Reshaping a nanobody against holo-[acyl-carrier-protein] synthase

The surface this nanobody covered on bacterial holo-[acyl-carrier-protein] synthase was mostly helical, with a short stretch of strand and some loop. It mixed aromatic and aliphatic side chains with charged ones, including several lysines. Every structure and outcome here is a model's prediction, plausible but never measured.

The target sequence: MIRGIGIDIIEVARIEANIHKYGQKFLDKVFTEEEQKYCQSFRQSSKNFAGRFAAKEAVVKALGTGLTGGLSWTDLAILNNEQGKPYLALTDTFKKHFKNPLIHISISHCQEYATATAIWEE

The starting nanobody: EVQLVESGGGLVQAGGSLRLSCAASGFDVFLFITGWYRQAPGKQRVVVASISILGRTNYSNSVKGRFTISRDNAKNTVYLQMNSLKPEDTAVYYCAKPDGITLVLTLETVDYWGQGTQVTVSS

Backbone model:
């Protein structure tokens, strides 16, 4: 049973601007080291970063809460399997807060935009 | 450790302008959603403007087109440029930030407040 749905769309240029202006501080705030390594393996890494941030925002929307209590953006990670398919990985802290939620994601992007959906089910 | 210090308030005639500043310490302003709230006498504190981690801005309908939120990372400061001021804008203005991840500033998501700065708009 679906408990929540979230969608987000962001401009790739906003991610590019934040990376350019704030550098590693921004990356470390929003993305895990593993996410950074994966995205930076691509020539146009900003689209991959934008897709992951959109996915994280979509997850927060699907859960329908303002997240408090020490949760951070790095408690959600968008990782890839051997075939390159993205999936959501959550820290133990996040899982405990939401009682081990089952969340599915999908990501798409074009030159200017990245979008993602998240479906929270029981 | 986290501090928010507002300044730039004062008395101004209707139609005038003021620029509020929120000097932040203990965190980098560009790494959190931050915003401005105001509280008129006898009323609840309400959001006026916010700026996201990615720089996207949002405004209440009552100030849209007249107020502009911005930030300066070198000074670690958030600004509220208030133009075309009206007597209805008279309030104590507060700078605010959450400690967790959130897409919307509400009274319940804000963890840190400044001391406030008074803005008084006379007719």
């Amino acid at each position: 049973m679906i408990r929540g749905i979230g969608i987000d769309i962001i401009e790739v240029a906003r991610i590019e601007a934040n990376i350019h202006k704030y550098g590693q501080k921004f990356l470390d705030k929003v993305f895990t080291e593993e996410e950074q390594k994966y995205c930076q393996s691509f020539r146009q890494s900003s689209k991959n970063f934008a897709g992951r941030f959109a996915a994280k925002e979509a997850v927060v929307k699907a859960l329908g809460t303002g997240l408090t209590g020490g949760l951070s953006w790095t408690d959600l990670a968008i990782l890839n399997n051997e075939q390159g398919k993205p999936y959501l990985a959550l820290t133990d802290t996040f899982k405990k807060h939401f009682k081990n939620p089952l969340i599915h994601i999908s990501i798409s992007h074009c030159q200017e935009y990245a979008t993602a959906t998240a479906i929270w089910e029981e | 450790e986290v501090q928010l210090v507002e300044s730039g308030g004062g008395l101004v005639q209707a139609g005038g302008s003021l620029r509020l500043s929120c000097a932040a310490s203990g965190f980098d302003v560009f790494l959190f959603i931050t915003g401005w709230y105001r509280q008129a006498p006898g009323k609840q504190r309400v959001v006026v403007a916010s700026i996201s981690i990615l720089g996207r801005t949002n405004y209440s309908n009552s100030v849209k087109g007249r107020f502009t939120i911005s930030r300066d990372n070198a000074k670690n400061t958030v600004y509220l440029q208030m133009n075309s001021l009206k007597p209805e804008d008279t309030a104590v203005y507060y700078c605010a930030k959450p400690d967790g991840i959130t897409l919307v500033l509400t009274l319940e998501t804000v963890d840190y407040w400044g001391q406030g700065t008074q803005v008084t708009v006379s007719s």

Residues are numbered sequentially along each chain, not by an antibody scheme. Each round mutated the working design, meaning the best one so far.

Round 1 tried D28M+R56Y. In the nanobody's first binding loop, CDR1, D28 formed a salt bridge with target K25. In CDR2, R56 formed one with target E11 while lying against the like-charged R14. The predicted binding outcome, compared with the start, was a wash, and the pair was not kept. M28 rested on K25, while Y56 lay against R14 and hydrogen-bonded to the E11 backbone. These contacts, with less charge repulsion, may have offset the lost salt bridges.

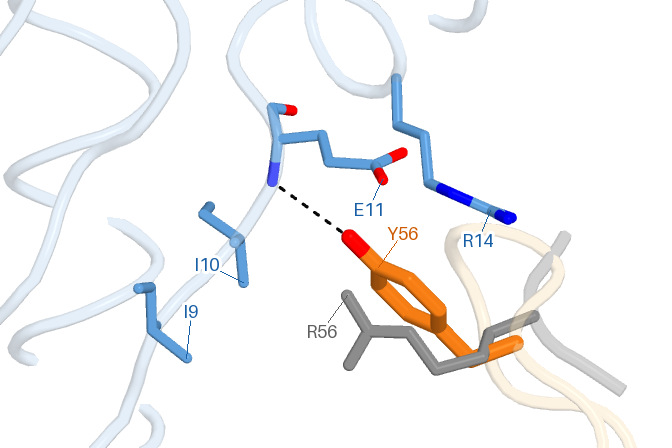
R56Y beside target I9, I10, E11 and R14, with the old side chain gray, the new one orange and target residues blue. Each close-up shows one of several predicted models, with close polar atoms joined by dashes; the text goes by what most predictions agree on, which may be fewer bonds.

Round 2 tried F30Y+I53L. F30 touched target Y22 and K25, while I53 met target F26 and W73 and made a backbone hydrogen bond to N18. The pair was a setback for predicted binding. The model could not place the variant reliably, leaving the cause unclear.

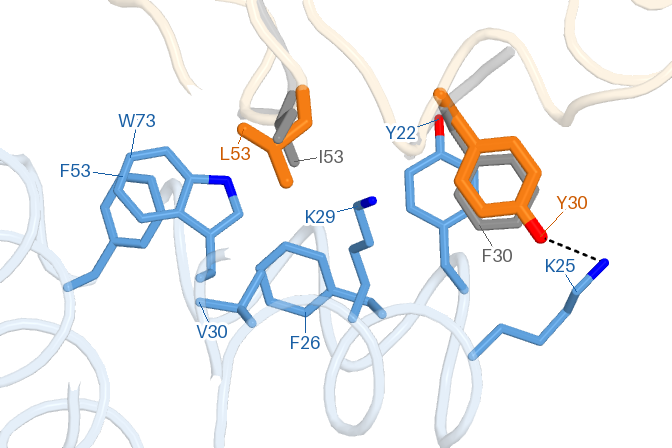
F30Y+I53L among target Y22, K25, F26, F53 and W73.

Round 3 brought L31D+F32E to two CDR1 residues that leaned on target K29. This nanobody was predicted to underperform the working design by a wide margin, and had no dependable pose. Acids beside a lysine look attractive, but the hydrophobic originals may have been using its long carbon stem.

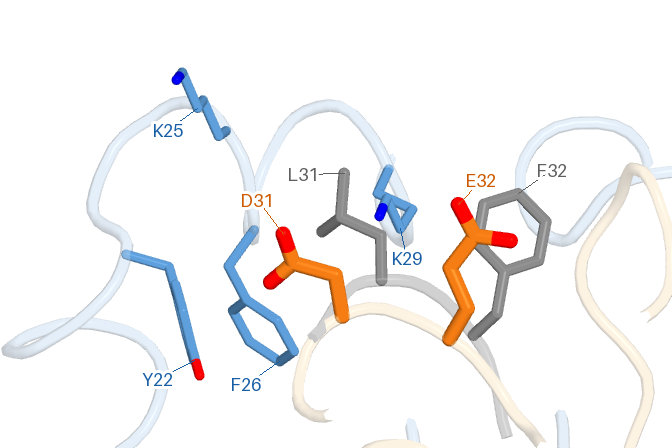
L31D+F32E near target Y22, K25, F26 and K29.

Round 4 tested F32Y alone, adding a hydroxyl to the ring resting on target K29. The computed binding outcome was a gain, and this became the working design. Y32 kept the packing and added a hydrogen bond to K29. Engaging both stem and tip of the lysine probably helped, even though nanobody R56 lost its salt bridge to target E11.

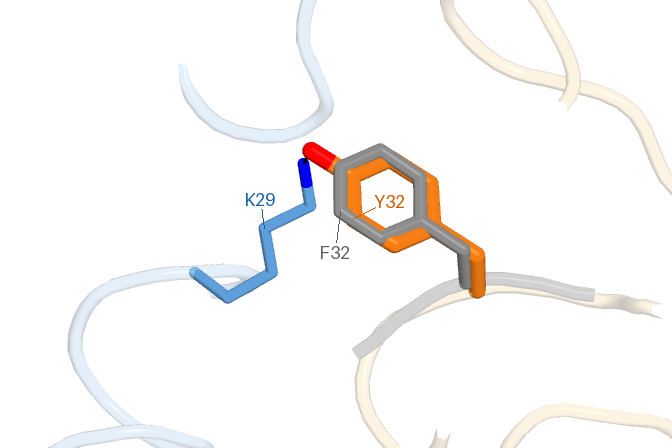
F32Y next to target K29.

Round 5 tried F30W+G100F. F30 sat against target Y22 and K25, and G100 in CDR3 grazed target L67, T68 and L71. Together they were a major setback for predicted binding. No convincing complex emerged. Either large ring might have been too bulky, or CDR3 may have needed glycine's flexibility.

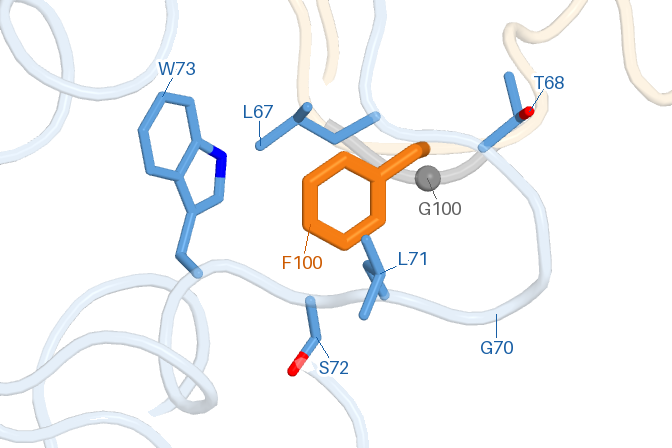
G100F, laid onto the earlier design's pose, near target L67, T68, L71 and W73.

Round 6 combined L31W+I101T. L31 touched target K29, while I101 in CDR3 made a backbone-to-backbone hydrogen bond with target L67 and nestled against L67, L71, S72 and W73. The variant was predicted to fall far short of the working design. Its placement was uncertain, but crowding at 31 and a polar group in greasy surroundings at 101 were both plausible causes.

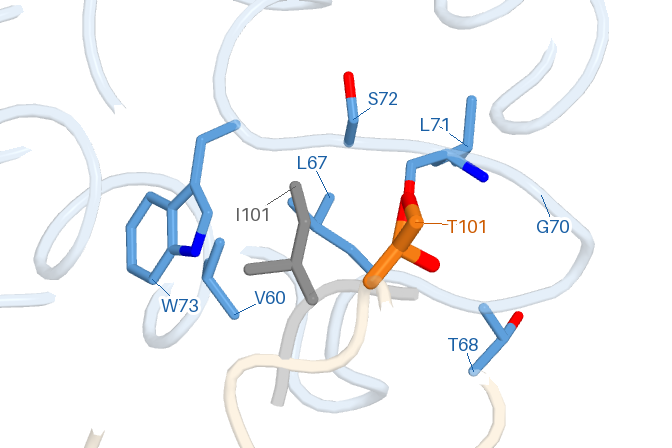
I101T among target V60, L67, L71, S72 and W73.

Round 7 tried L31R+R56Y, with L31 on target K29 and R56 close to target R14. Against the working design, the modelled binding outcome was a large loss, with no trustworthy pose. Since R56Y had been tolerated in round 1, suspicion fell on the positive charge introduced beside K29, though L31R was not tested alone.

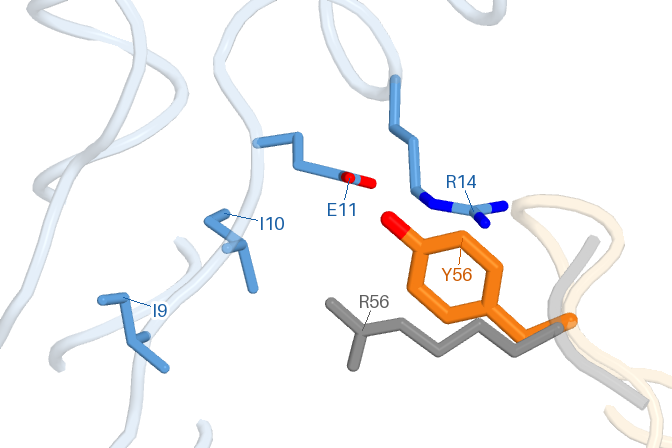
R56Y, laid onto the earlier design's pose, beside target I9, I10, E11 and R14.

Round 8 made the single mutation T109L, at a CDR3 residue that brushed target G66 and T68. It was a setback for predicted binding. L109 settled against target T65 and G66, nanobody I53 traded target F26 for F53, and nanobody I101 reached target V60. The added packing brought no net benefit, and the contacts did not clearly explain why.

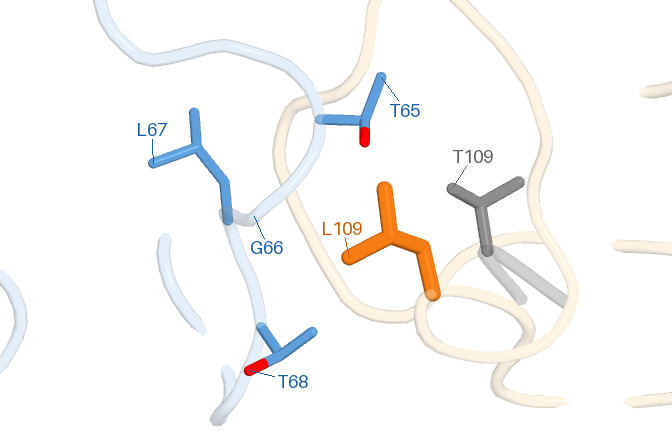
T109L beside target T65, G66, L67 and T68.

Round 9 paired G100L+T109V, both at positions in light contact with the target around T68. This nanobody was expected to bind far less well than the working design. The model found no clear placement. As in round 5, losing the glycine may have disturbed CDR3, though T109V could also have contributed.

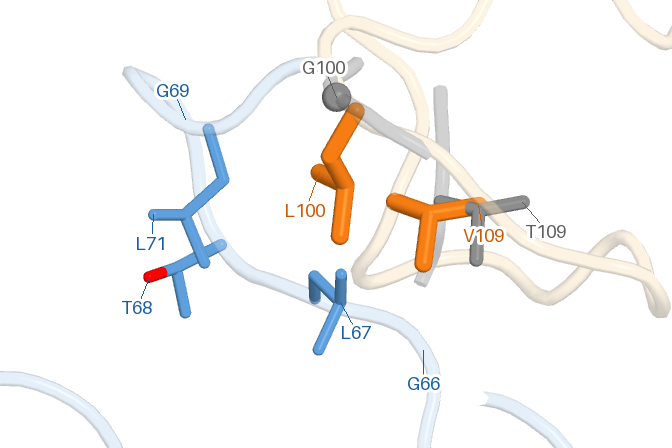
G100L+T109V near target G66, L67, T68 and L71.

Round 10 tried I101L+L103K. I101 lay against target L67, L71, S72 and W73, and L103 against target E57, V60, K61 and W73. The predicted binding outcome was a large loss, and the complex was left unresolved. A lysine at 103 could in principle pair with E57, but it may have been poorly suited to hydrophobic V60 and W73 and positive K61.

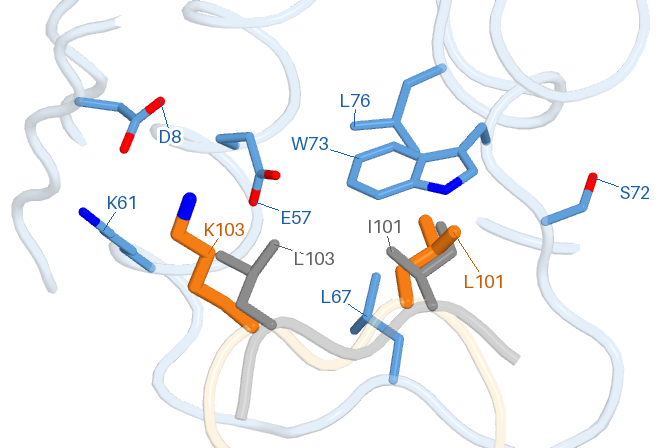
I101L+L103K among target E57, K61, L67 and W73.

Round 11 introduced D99L+I101Y. D99 in CDR3 touched target T68 and hydrogen-bonded to the G69 backbone, while I101 occupied its patch by target L67 and W73. The mutations were a severe setback for computed binding. Without a reliable structure, one guess was that tyrosine was too large for that patch.

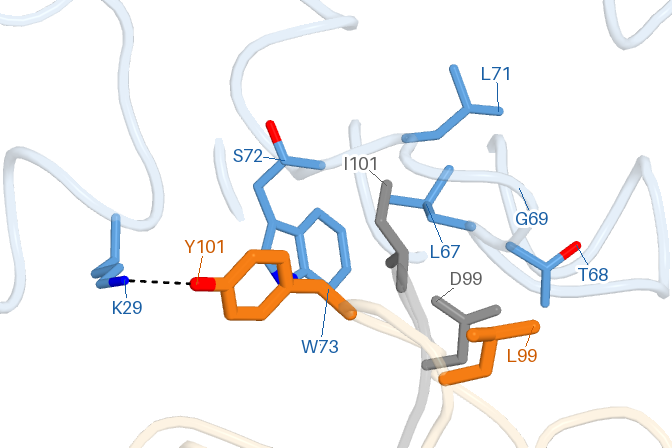
D99L+I101Y near target L67, T68, G69 and W73.

Round 12 tried L54E+G55Q in CDR2. L54 was surrounded by target I10, R14, I15, N18, F26 and F53, with a backbone hydrogen bond to R14, which G55 only skimmed. The variant was predicted to underperform the working design badly, and could not be placed with confidence. Burying a charge in that largely hydrophobic pocket was a likely cost, perhaps compounded by losing the glycine.

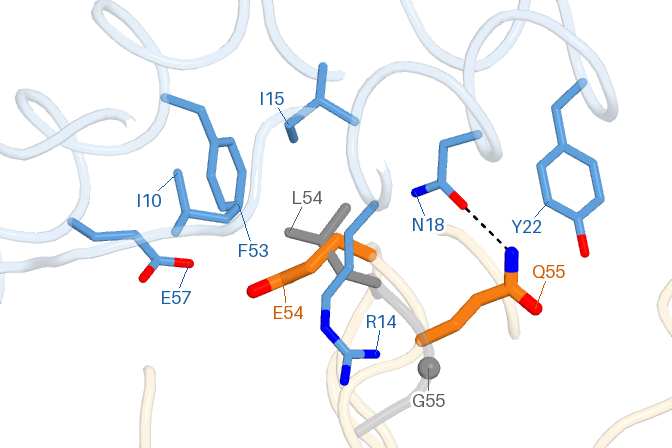
L54E+G55Q among target I10, R14, I15, N18 and F53.

Round 13 tested I33A, at a CDR1 residue with no consistent target contact. The modelled binding outcome was a large loss, with no settled pose. Target contacts could not explain this, so I33 may have supported the binding loops from within the nanobody.

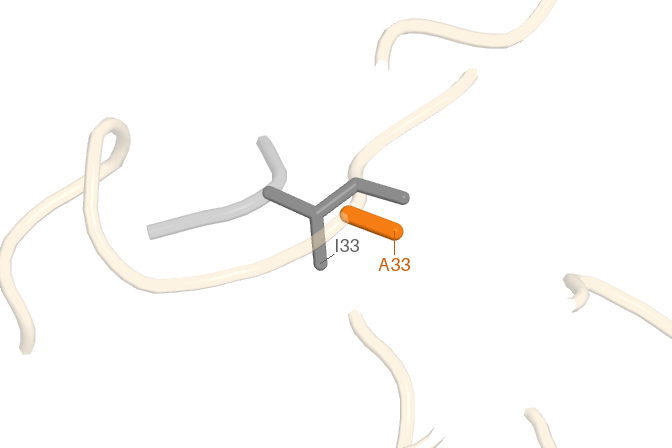
I33A, with no target residue close enough to be drawn.

Round 14 tried I53V+R56H. I53 touched target F26 and bonded through its backbone to N18, while R56 sat near target R14. The pair was a major setback for predicted binding. V53 now met target F53 and H56 leaned on R14. Nanobody F30 picked up target F26, but L103 lost target V60 and W73. A shift in CDR2 may therefore have loosened CDR3's hold.

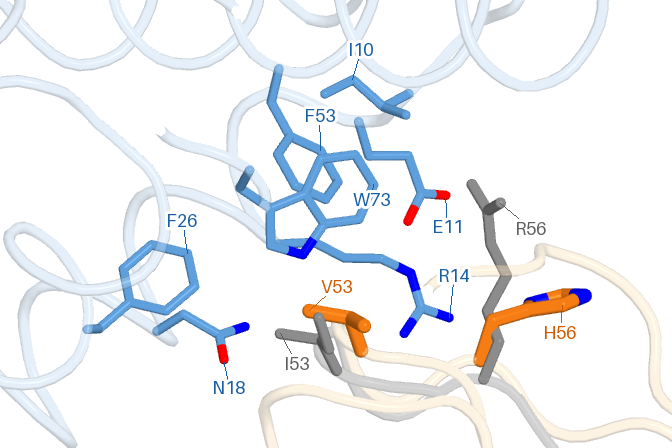
I53V+R56H near target R14, N18, F26, F53 and W73.

Round 15 tested L31F alone, at the leucine resting on target K29. This nanobody was predicted to bind far more weakly than the working design. F31 touched both K25 and K29 on the target, but nanobody I53 lost its backbone hydrogen bond to target N18. The ring may have nudged CDR2 out of position.

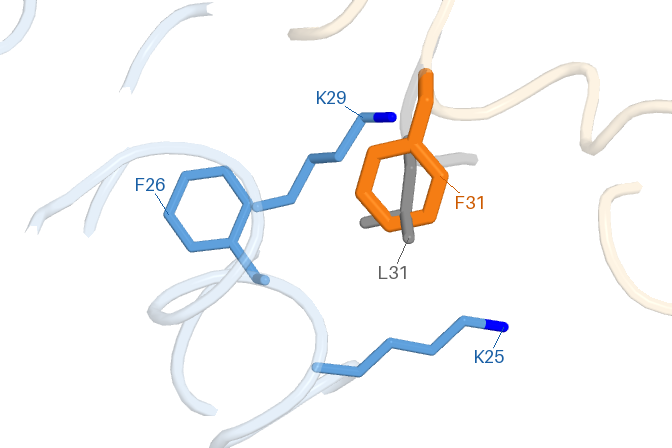
L31F beside target K25, F26 and K29.

Round 16 tried D99K+T102V in CDR3. D99 contacted target T68 and the G69 backbone, and T102 grazed target G66. The computed binding outcome was a gain, and both mutations joined F32Y in the working design. K99 only brushed T68, and V102 stayed marginal at G66. Nanobody I53 gained target F53, while Y32 lost its packing on target K29 and L103 lost target W73. These contacts did not account for the gain, and neither mutation could be credited alone.

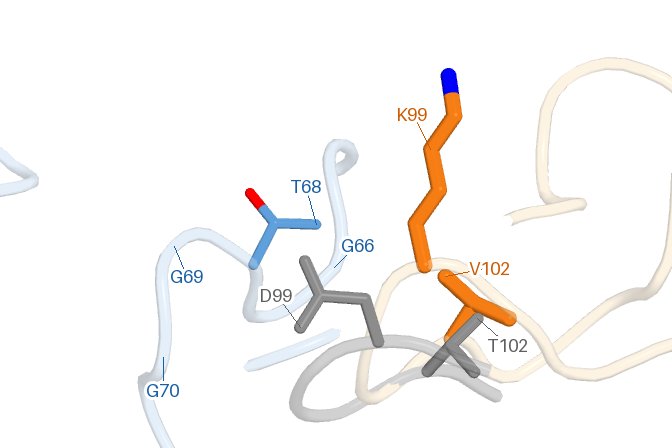
D99K+T102V near target G66, T68, G69 and G70.

Round 17 tried F30V+I101V. F30 rested on target K25, while I101 touched target L67, S72 and W73 and hydrogen-bonded to the L67 backbone. The pair was an improvement for predicted binding and was kept. V30 met target Y22, and V101 preserved the isoleucine's contacts. Nanobody L31 gained target F26, framework N73 hydrogen-bonded to target K25, and L103 recovered target W73. One or both smaller side chains may have let the nanobody sit closer.

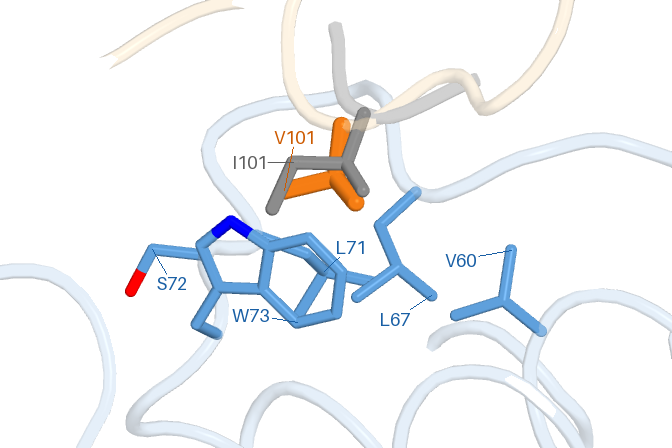
I101V among target V60, L67, L71, S72 and W73.

The best design overall carried F30V+F32Y+D99K+I101V+T102V. It was predicted to bind far better than the start, with a confidently modelled interface that again included Y32's packing on target K29 and R56's salt bridge to target E11.

The final sequence: EVQLVESGGGLVQAGGSLRLSCAASGFDVVLYITGWYRQAPGKQRVVVASISILGRTNYSNSVKGRFTISRDNAKNTVYLQMNSLKPEDTAVYYCAKPKGVVLVLTLETVDYWGQGTQVTVSS

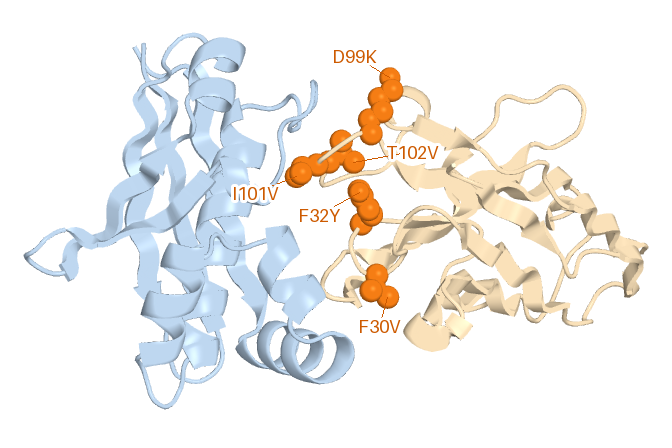
The whole final complex, with the target pale blue, the nanobody pale orange and side chains that differ from the start as orange spheres.

For this target, the predictions favor a binder anchored by modest aliphatic side chains. In CDR2, L54 fills the pocket around target I10, I15, F26 and F53, with I53 beside it bonding to target N18. In CDR3, L103 covers target V60 and W73, while V101 pairs its backbone with target L67. In CDR1, they favor leucine at 31 and tyrosine at 32 against target K29, with a small residue at 30 by target Y22. The salt bridges from nanobody D28 and R56 appear replaceable, and K99 with V102, like V30 with V101, is supported only as a pair.

The predictions argue against trimming nanobody I33, or placing phenylalanine at 31 or leucine at 109. Less directly, through paired mutations, they discourage charges at 31, 32, 54 and 103, larger rings at 30, a ring or polar group at 101, and replacing I53 or G100.